Tuning an antibody Fv against a putative lumazine-binding protein

The target is a putative lumazine-binding protein from Alphaproteobacteria. Its site combines strands bearing acidic side chains, nearby loops, and a largely nonpolar stretch near the C-terminus.

Target sequence: MGDASERAAIEAVVGDYLEGMIYGQPERLERSMHPQCMQAGHYNGQYEFFDRDTFIRSLANEKMLSPGSQYNSEIISIDITGDVAVVKVEDDCFGTSFTDYLTLIKHDDRWQIVMKAFFDHANALFDSNK

Starting Fv: VH: QVQLQESGPGLVKPSETLSLTCTVSGFSLSKYQLHWVRQAPGKGLEWLGVINPILQTKYNTPFTSRLTISVDTSKNQFSLKLSSVTAADTAVYYCARLDGLSFGHWGQGTLVTVSS VL: EIVLTQSPDFQSVTPKEKVTITCRASQSAGRRLHWYQQKPDQSPKLLIKHASTLQSGIPSRFSGSGSGTDFTLTINSLEAEDAATYYCQQLSVGAITFGQGTKLEIK

Computed backbone of the complex, before any changes:
Amino acid sequence: MGDASERAAIEAVVGDYLEGMIYGQPERLERSMHPQCMQAGHYNGQYEFFDRDTFIRSLANEKMLSPGSQYNSEIISIDITGDVAVVKVEDDCFGTSFTDYLTLIKHDDRWQIVMKAFFDHANALFDSNK
Amino acid sequence: QVQLQESGPGLVKPSETLSLTCTVSGFSLSKYQLHWVRQAPGKGLEWLGVINPILQTKYNTPFTSRLTISVDTSKNQFSLKLSSVTAADTAVYYCARLDGLSFGHWGQGTLVTVSS
Amino acid sequence: EIVLTQSPDFQSVTPKEKVTITCRASQSAGRRLHWYQQKPDQSPKLLIKHASTLQSGIPSRFSGSGSGTDFTLTINSLEAEDAATYYCQQLSVGAITFGQGTKLEIK
């Protein structure tokens, strides 16, 4: 029961994260992301290193899809070791395409994202630190 | 409504510098990557280079020694300079805005002829 | 850089036929492959982004498919106004590249 049931639980958490971000639903982000979750990457050429609540506030600067609208995403891999997992997911949002690496921890029978590192494919032309 | 418009001289002498300006409206230059693409008569599309919101530039490899792209945000303009031109640089030049990973908005293009 | 090779270079087509244009990438582009239509004396027009996402205002007879290295643009019942040159494009580390183009003409 372990791996198939754990994958389904992780996929549900990733679904809340994606739709919380794409539809602008902060309750789903608060549910899927640990309160101390950090995210880092480069967006529009600018380095971001945000805590969860800063990320949620930054969504006010983006155009959200209406809930239920179709969006493109694909989980590329889920690697699980005990109560730790890494998920690689690709998604289209905010007018661009991202690859996210999500690190998740299971605590009190609940998976949550504790770290997100992301790559904005629009930045593929540039060096990360310029 | 998003618009881009190229302007500049239609004729440039060999060995001189080709200089073009793209004037934009309906969006903020500071939020998008701004690109130049050209098309020689009867040929395909050729990407020249880009400037991003933090003023980093990237140029297609054949042009790295000759191409400069710059922005003037106060005038809603970005510009292309291509030095030491030859007849091979005769083309229609387009400015374009990158929307994500593709070009959703293009200028109408301007023909530049390199001739003595 | 990723080289994009289109097939065919040129095709003479009959209205109402199904037309297929291919784009092959020299390395995987994932799903990050886009299609443009260019009519004579006009700027390119984005048709499809991310392999299969049809742009607003583009007729539903256009569709795209593929991932990795092999991509297809399909026109399902060609119209006379579809005579144009079609380009695929990708953005990857180091460069944006276009395919060489596929010209469609009406028989």

Numbering is sequential along each chain. Binder residues carry VH or VL, and unlabelled residues are the target's. All structures and binding effects here are computed, and only experiments could confirm them.

At the start, both chains gather around L125, VH surrounds F126, and VL R32 forms a salt bridge with E90. Each candidate is built on the current lead and compared with it.

The first candidate, VH Q56E with VL I96V, scores above the start and becomes the current lead. The glutamate keeps the glutamine's contact with F126 and adds a salt bridge to K130, while the smaller valine still rests on L125. The charge pair may help, but the two changes are not tested separately.

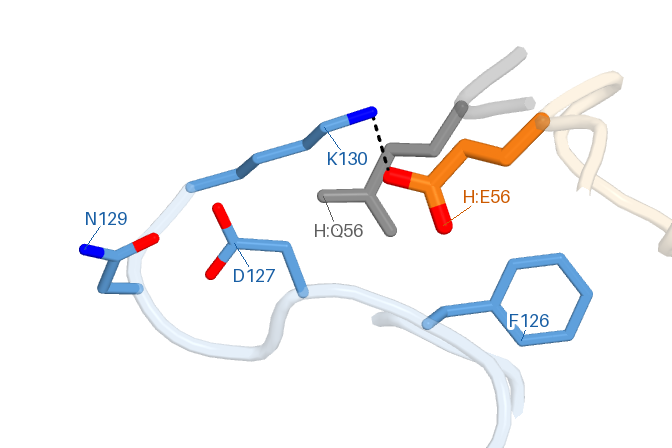
VH Q56E near F126, D127, N129 and K130, with the old side chain gray, the new one orange and target residues blue. These views use one predicted model apiece and draw its polar contacts as dashes; the description keeps to bonds found in a majority of the models.

With VH G100F and VL S92L, computed binding goes up, and both are carried forward. The glycine offers only a backbone hydrogen bond to G95. Phenylalanine keeps that bond and lies against D92, C93, G95 and T96, added surface that plausibly explains the gain. VL 92 only grazes A124 and L125 as either residue. Elsewhere, VH I54 reaches Q46 and VH W47 leaves L125.

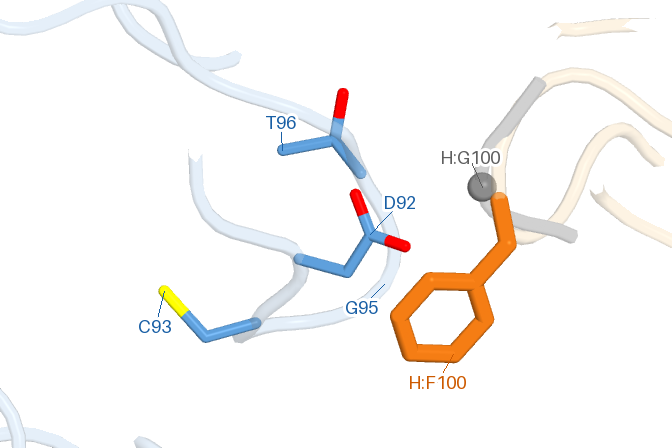
VH G100F beside D92, C93, G95 and T96.

Pairing VH E56W with VL H50Y scores far below the current lead. Before, the glutamate meets F126 and K130, and the histidine sits against D92. Larger aromatics may fit poorly, but this candidate cannot be placed reliably on the target, so there are no new contacts to interpret.

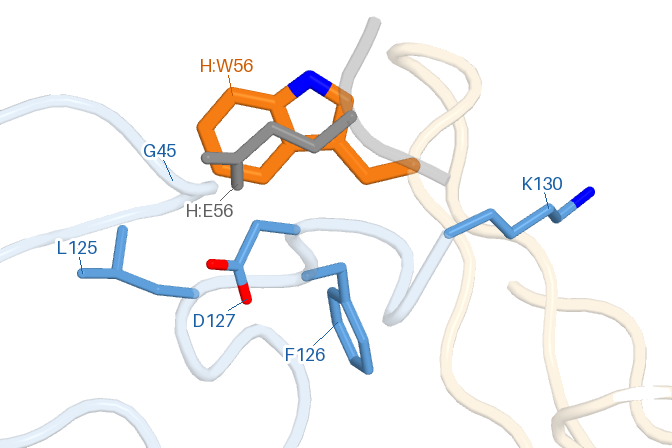
VH E56W with G45, L125, F126, D127 and K130.

VH L101T and VL L92D send computed binding far down, and neither is kept. VH L101 spans S97, H121 and A122, whereas the shorter, polar threonine touches only H121. VL 92 remains peripheral. Some contacts form elsewhere, but the VH E56 salt bridge and the backbone bond from VL G94 to A124 disappear. Lost nonpolar packing is a likely contributor.

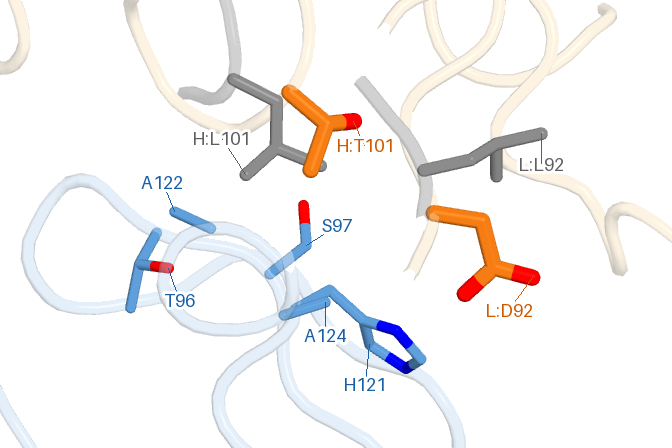
VH L101T and VL L92D with T96, S97, H121, A122 and A124.

The candidate carrying VL G30R and VL R32F scores above the current lead and replaces it. VL R30 takes over the E90 salt bridge from a position where glycine has no lasting contact. VL F32 gives up the old arginine's hydrogen bond to H121 and packs against both H121 and S97. Dividing charge pairing and packing between two residues seems to suit this patch, even though the bridge from VH E56 to K130 and the VL G94 backbone bond are lost.

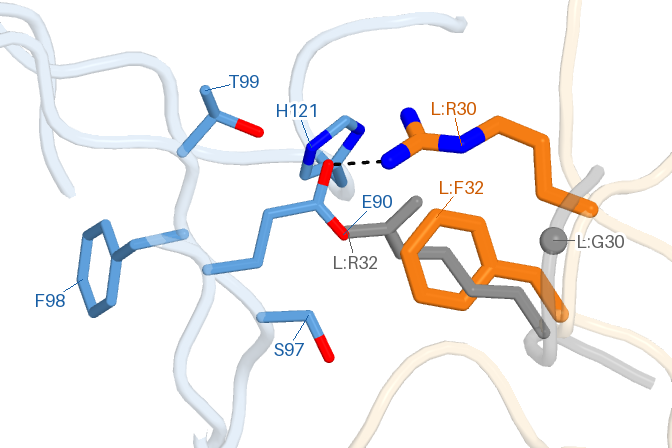
VL G30R and VL R32F near E90, S97, F98, T99 and H121.

Under VH Q33V and VL R31K, computed binding goes down sharply, so the current lead stands. Valine has no polar group to replace the glutamine's hydrogen bond to the A122 backbone. VL R31 forms a salt bridge with D92, but lysine pairs with E74 instead, and VL F32 slips off S97. Any of these losses could matter, and new hydrogen bonds from VH K31 to N44 and N61 do not compensate.

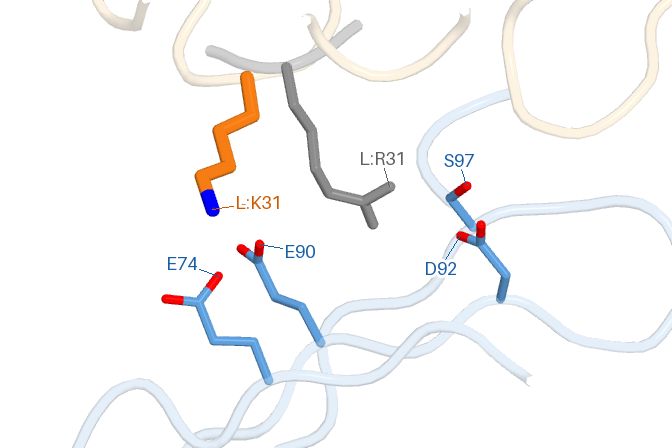
VL R31K among E74, E90, D92 and S97.

Two reversions, VH F100G and VL F32R, score far below the current lead. The restored arginine pairs with E90 and hydrogen bonds to S97 and H121, while the glycine retains only its backbone bond to G95. Extra polar contacts apparently cannot make up for removing the two rings.

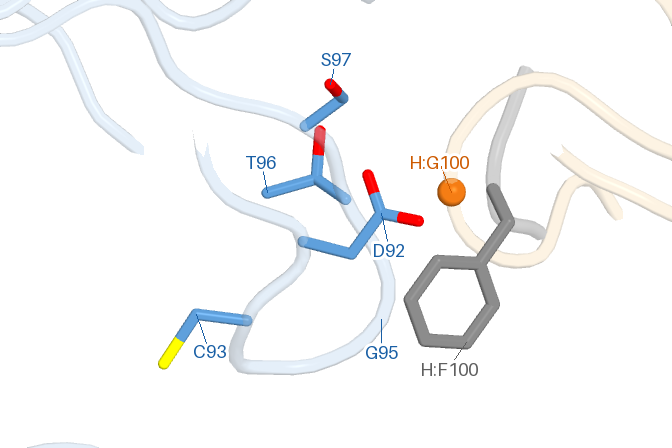
VH F100G beside D92, C93, G95, T96 and S97.

Combining VH K58R with VH F100G also scores far below. Arginine keeps the lysine's packing against F126 and adds a hydrogen bond to its backbone, but the glycine merely brushes G95, T96 and A122. Because this candidate and the previous one share the loss of VH F100, the missing ring is the likelier cause.

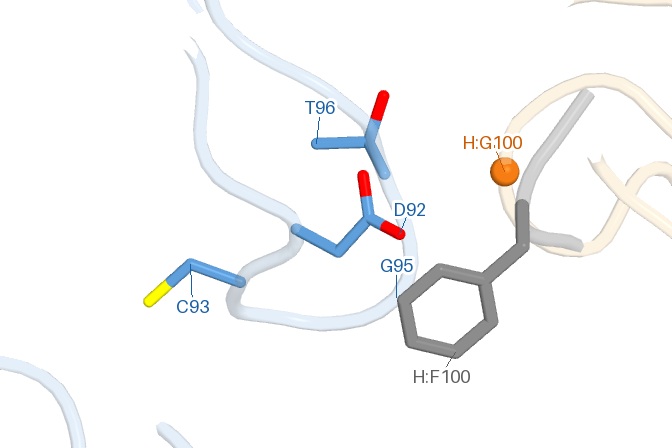
VH F100G with D92, C93, G95 and T96.

For VL R30K with VL G94D, computed binding goes down, and both are dropped. Lysine preserves the salt bridge to E90, and the aspartate makes a backbone hydrogen bond to A124, which the glycine hardly reaches. These contacts do not explain the decline.

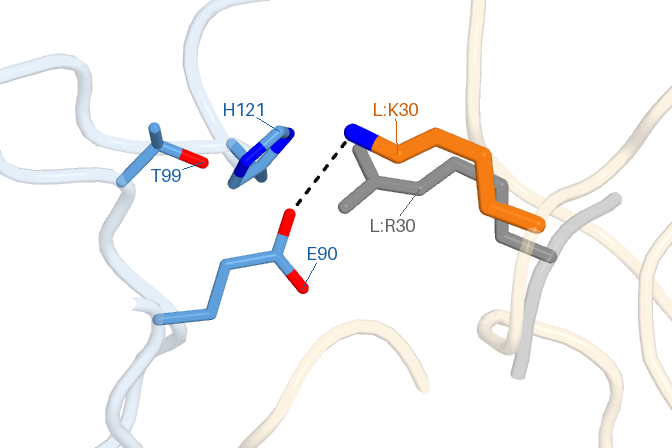
VL R30K near E90, T99 and H121.

VH P53Y together with VH T57I scores far below the current lead. Tyrosine touches N44 as proline does, and VH 57 stays at the fringe of F126, so the contacts offer no clear cause. Proline restricts the backbone and may help shape this loop, though that is conjecture.

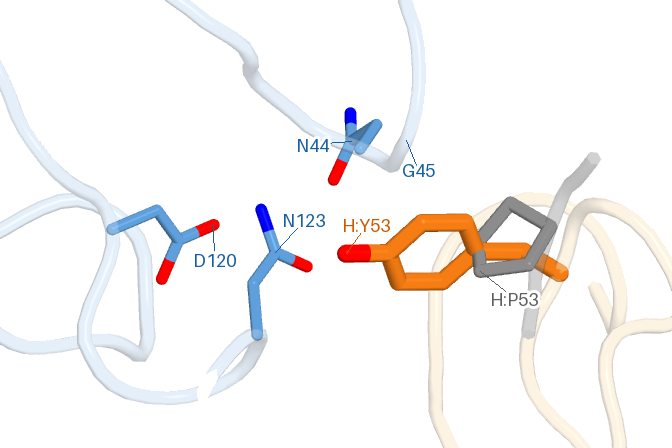
VH P53Y with N44, G45, D120 and N123.

When VH F100L accompanies VL F32Y, computed binding goes down and the current lead stays. Leucine holds on to D92, G95 and T96 but misses C93. Tyrosine covers S97 and H121 just as phenylalanine does. Leucine may be a partial substitute for the flat ring, although a cost from the tyrosine hydroxyl cannot be excluded.

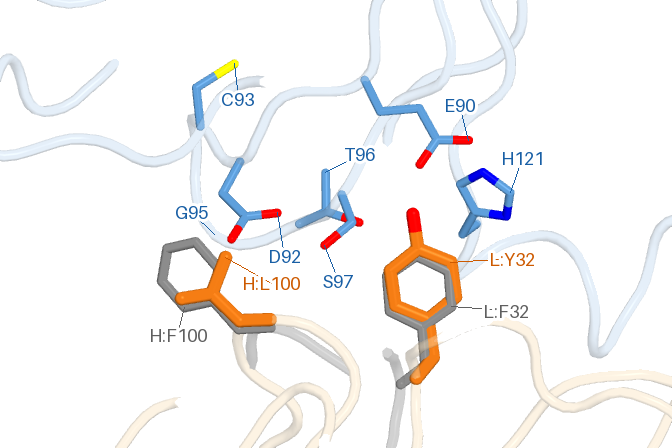
VH F100L and VL F32Y with E90, D92, C93, G95, T96, S97 and H121.

A candidate with VH L98M and VL R31S scores below the current lead. Methionine settles against A122, which leucine only skims. Serine, short and uncharged, gives up the D92 salt bridge, and VL F32 again loses S97. As with VL R31K, the pattern suggests that arginine is useful beside this acidic strand.

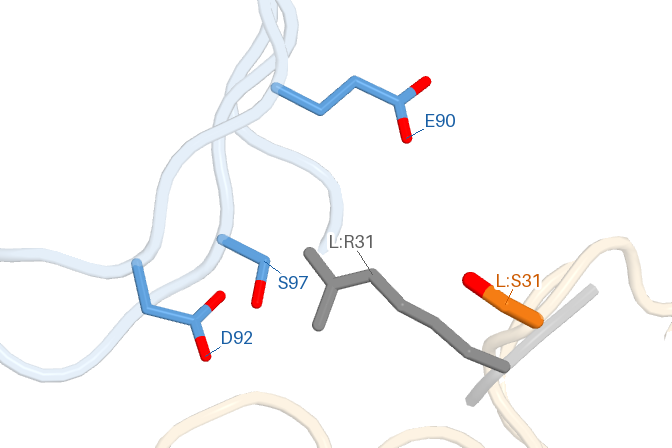
VL R31S near E90, D92 and S97.

With VH L98I and VH F100R, computed binding goes far down, and both are discarded. Isoleucine loses the leucine's faint contact with A122. Arginine keeps the packing and backbone bond at G95 but abandons D92, C93 and T96. It gains no salt bridge to D92, a reminder that opposite charges also need suitable geometry.

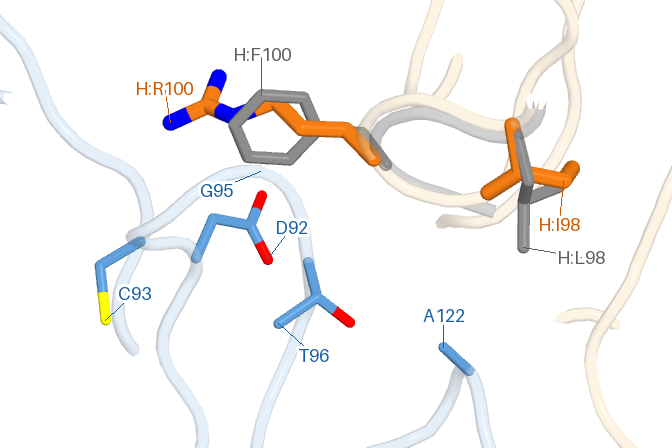
VH F100R and VH L98I with D92, C93, G95, T96 and A122.

VH I54L plus VH F100N scores far below the current lead. Leucine contacts G45 and Q46 as isoleucine does. Asparagine stays on G95 and adds a hydrogen bond to the T96 backbone, yet lacks the ring's broad packing. Once more, a polar bond seems a poor exchange for covered surface.

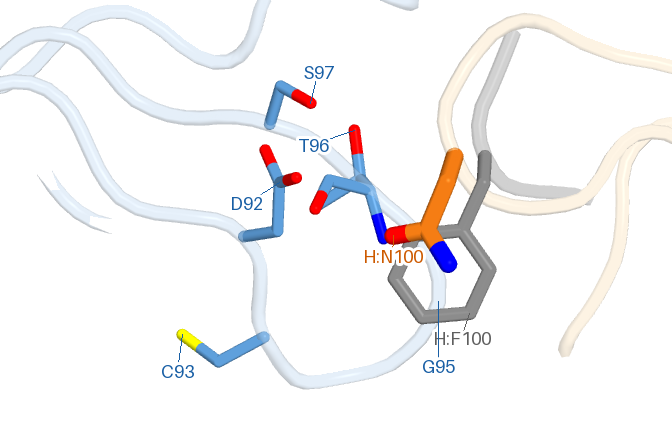
VH F100N beside D92, C93, G95, T96 and S97.

Changing to VH V50L and VH T57S brings computed binding down, and neither is adopted. The longer leucine reaches L125 as well as F126, but VL V96 loses its own contact with L125, perhaps through crowding. Serine, like threonine, scarcely meets F126.

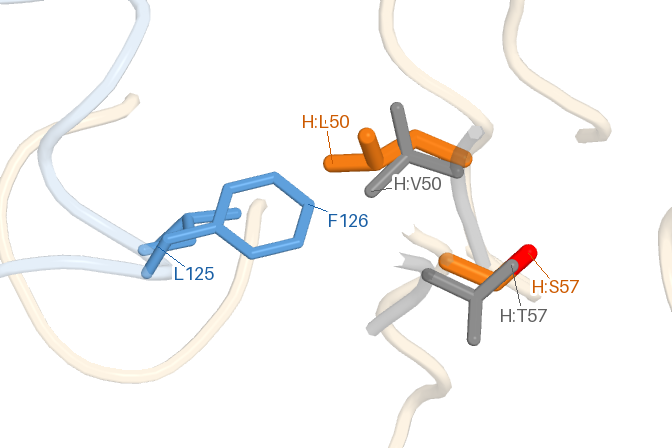
VH V50L and VH T57S with L125 and F126.

The best design overall is the fifth candidate, carrying VH Q56E and VH G100F with VL G30R, VL R32F, VL S92L and VL I96V. It scores far above the start, and its interface is predicted with confidence.

Final Fv: VH: QVQLQESGPGLVKPSETLSLTCTVSGFSLSKYQLHWVRQAPGKGLEWLGVINPILETKYNTPFTSRLTISVDTSKNQFSLKLSSVTAADTAVYYCARLDFLSFGHWGQGTLVTVSS VL: EIVLTQSPDFQSVTPKEKVTITCRASQSARRFLHWYQQKPDQSPKLLIKHASTLQSGIPSRFSGSGSGTDFTLTINSLEAEDAATYYCQQLLVGAVTFGQGTKLEIK

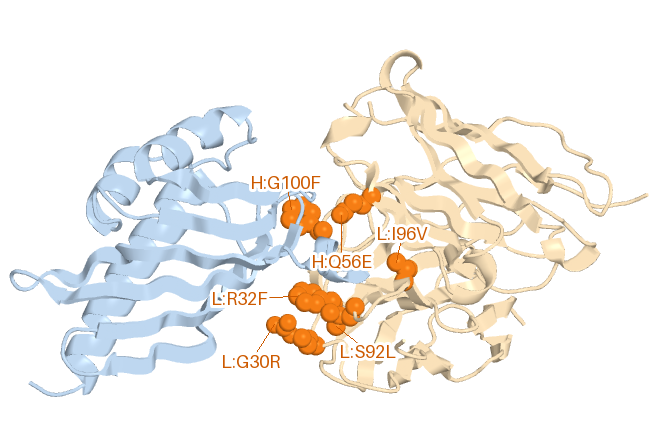
The whole final complex, with the target pale blue, the binder pale orange and side chains that differ from the start as orange spheres.

Since changes always come in pairs, preferences at single positions are inferences. The predictions favor phenylalanine at VH 100 across D92, C93, G95 and T96, with leucine at VH 101 and phenylalanine at VL 32 over S97 and H121. They favor arginines at VL 30 and VL 31 to pair with E90 and D92, and glutamine at VH 33 to bond to the A122 backbone. VL L91 and VL V96 give L125 nonpolar partners, while VH V50, VH N52, VH E56 and VH K58 surround F126. VH P53 and VH I54 cover N44 to Q46.

The predictions argue against glycine, polar or charged residues at VH 100, a shorter polar residue at VH 101, and giving up the bonds to D92 or A122. They also counsel caution with added bulk at VH 50, VH 53, VH 56 and VL 50. Overall, this target appears to want broad nonpolar packing with well-placed positive charges alongside, and extra hydrogen bonds do not seem to replace that packing.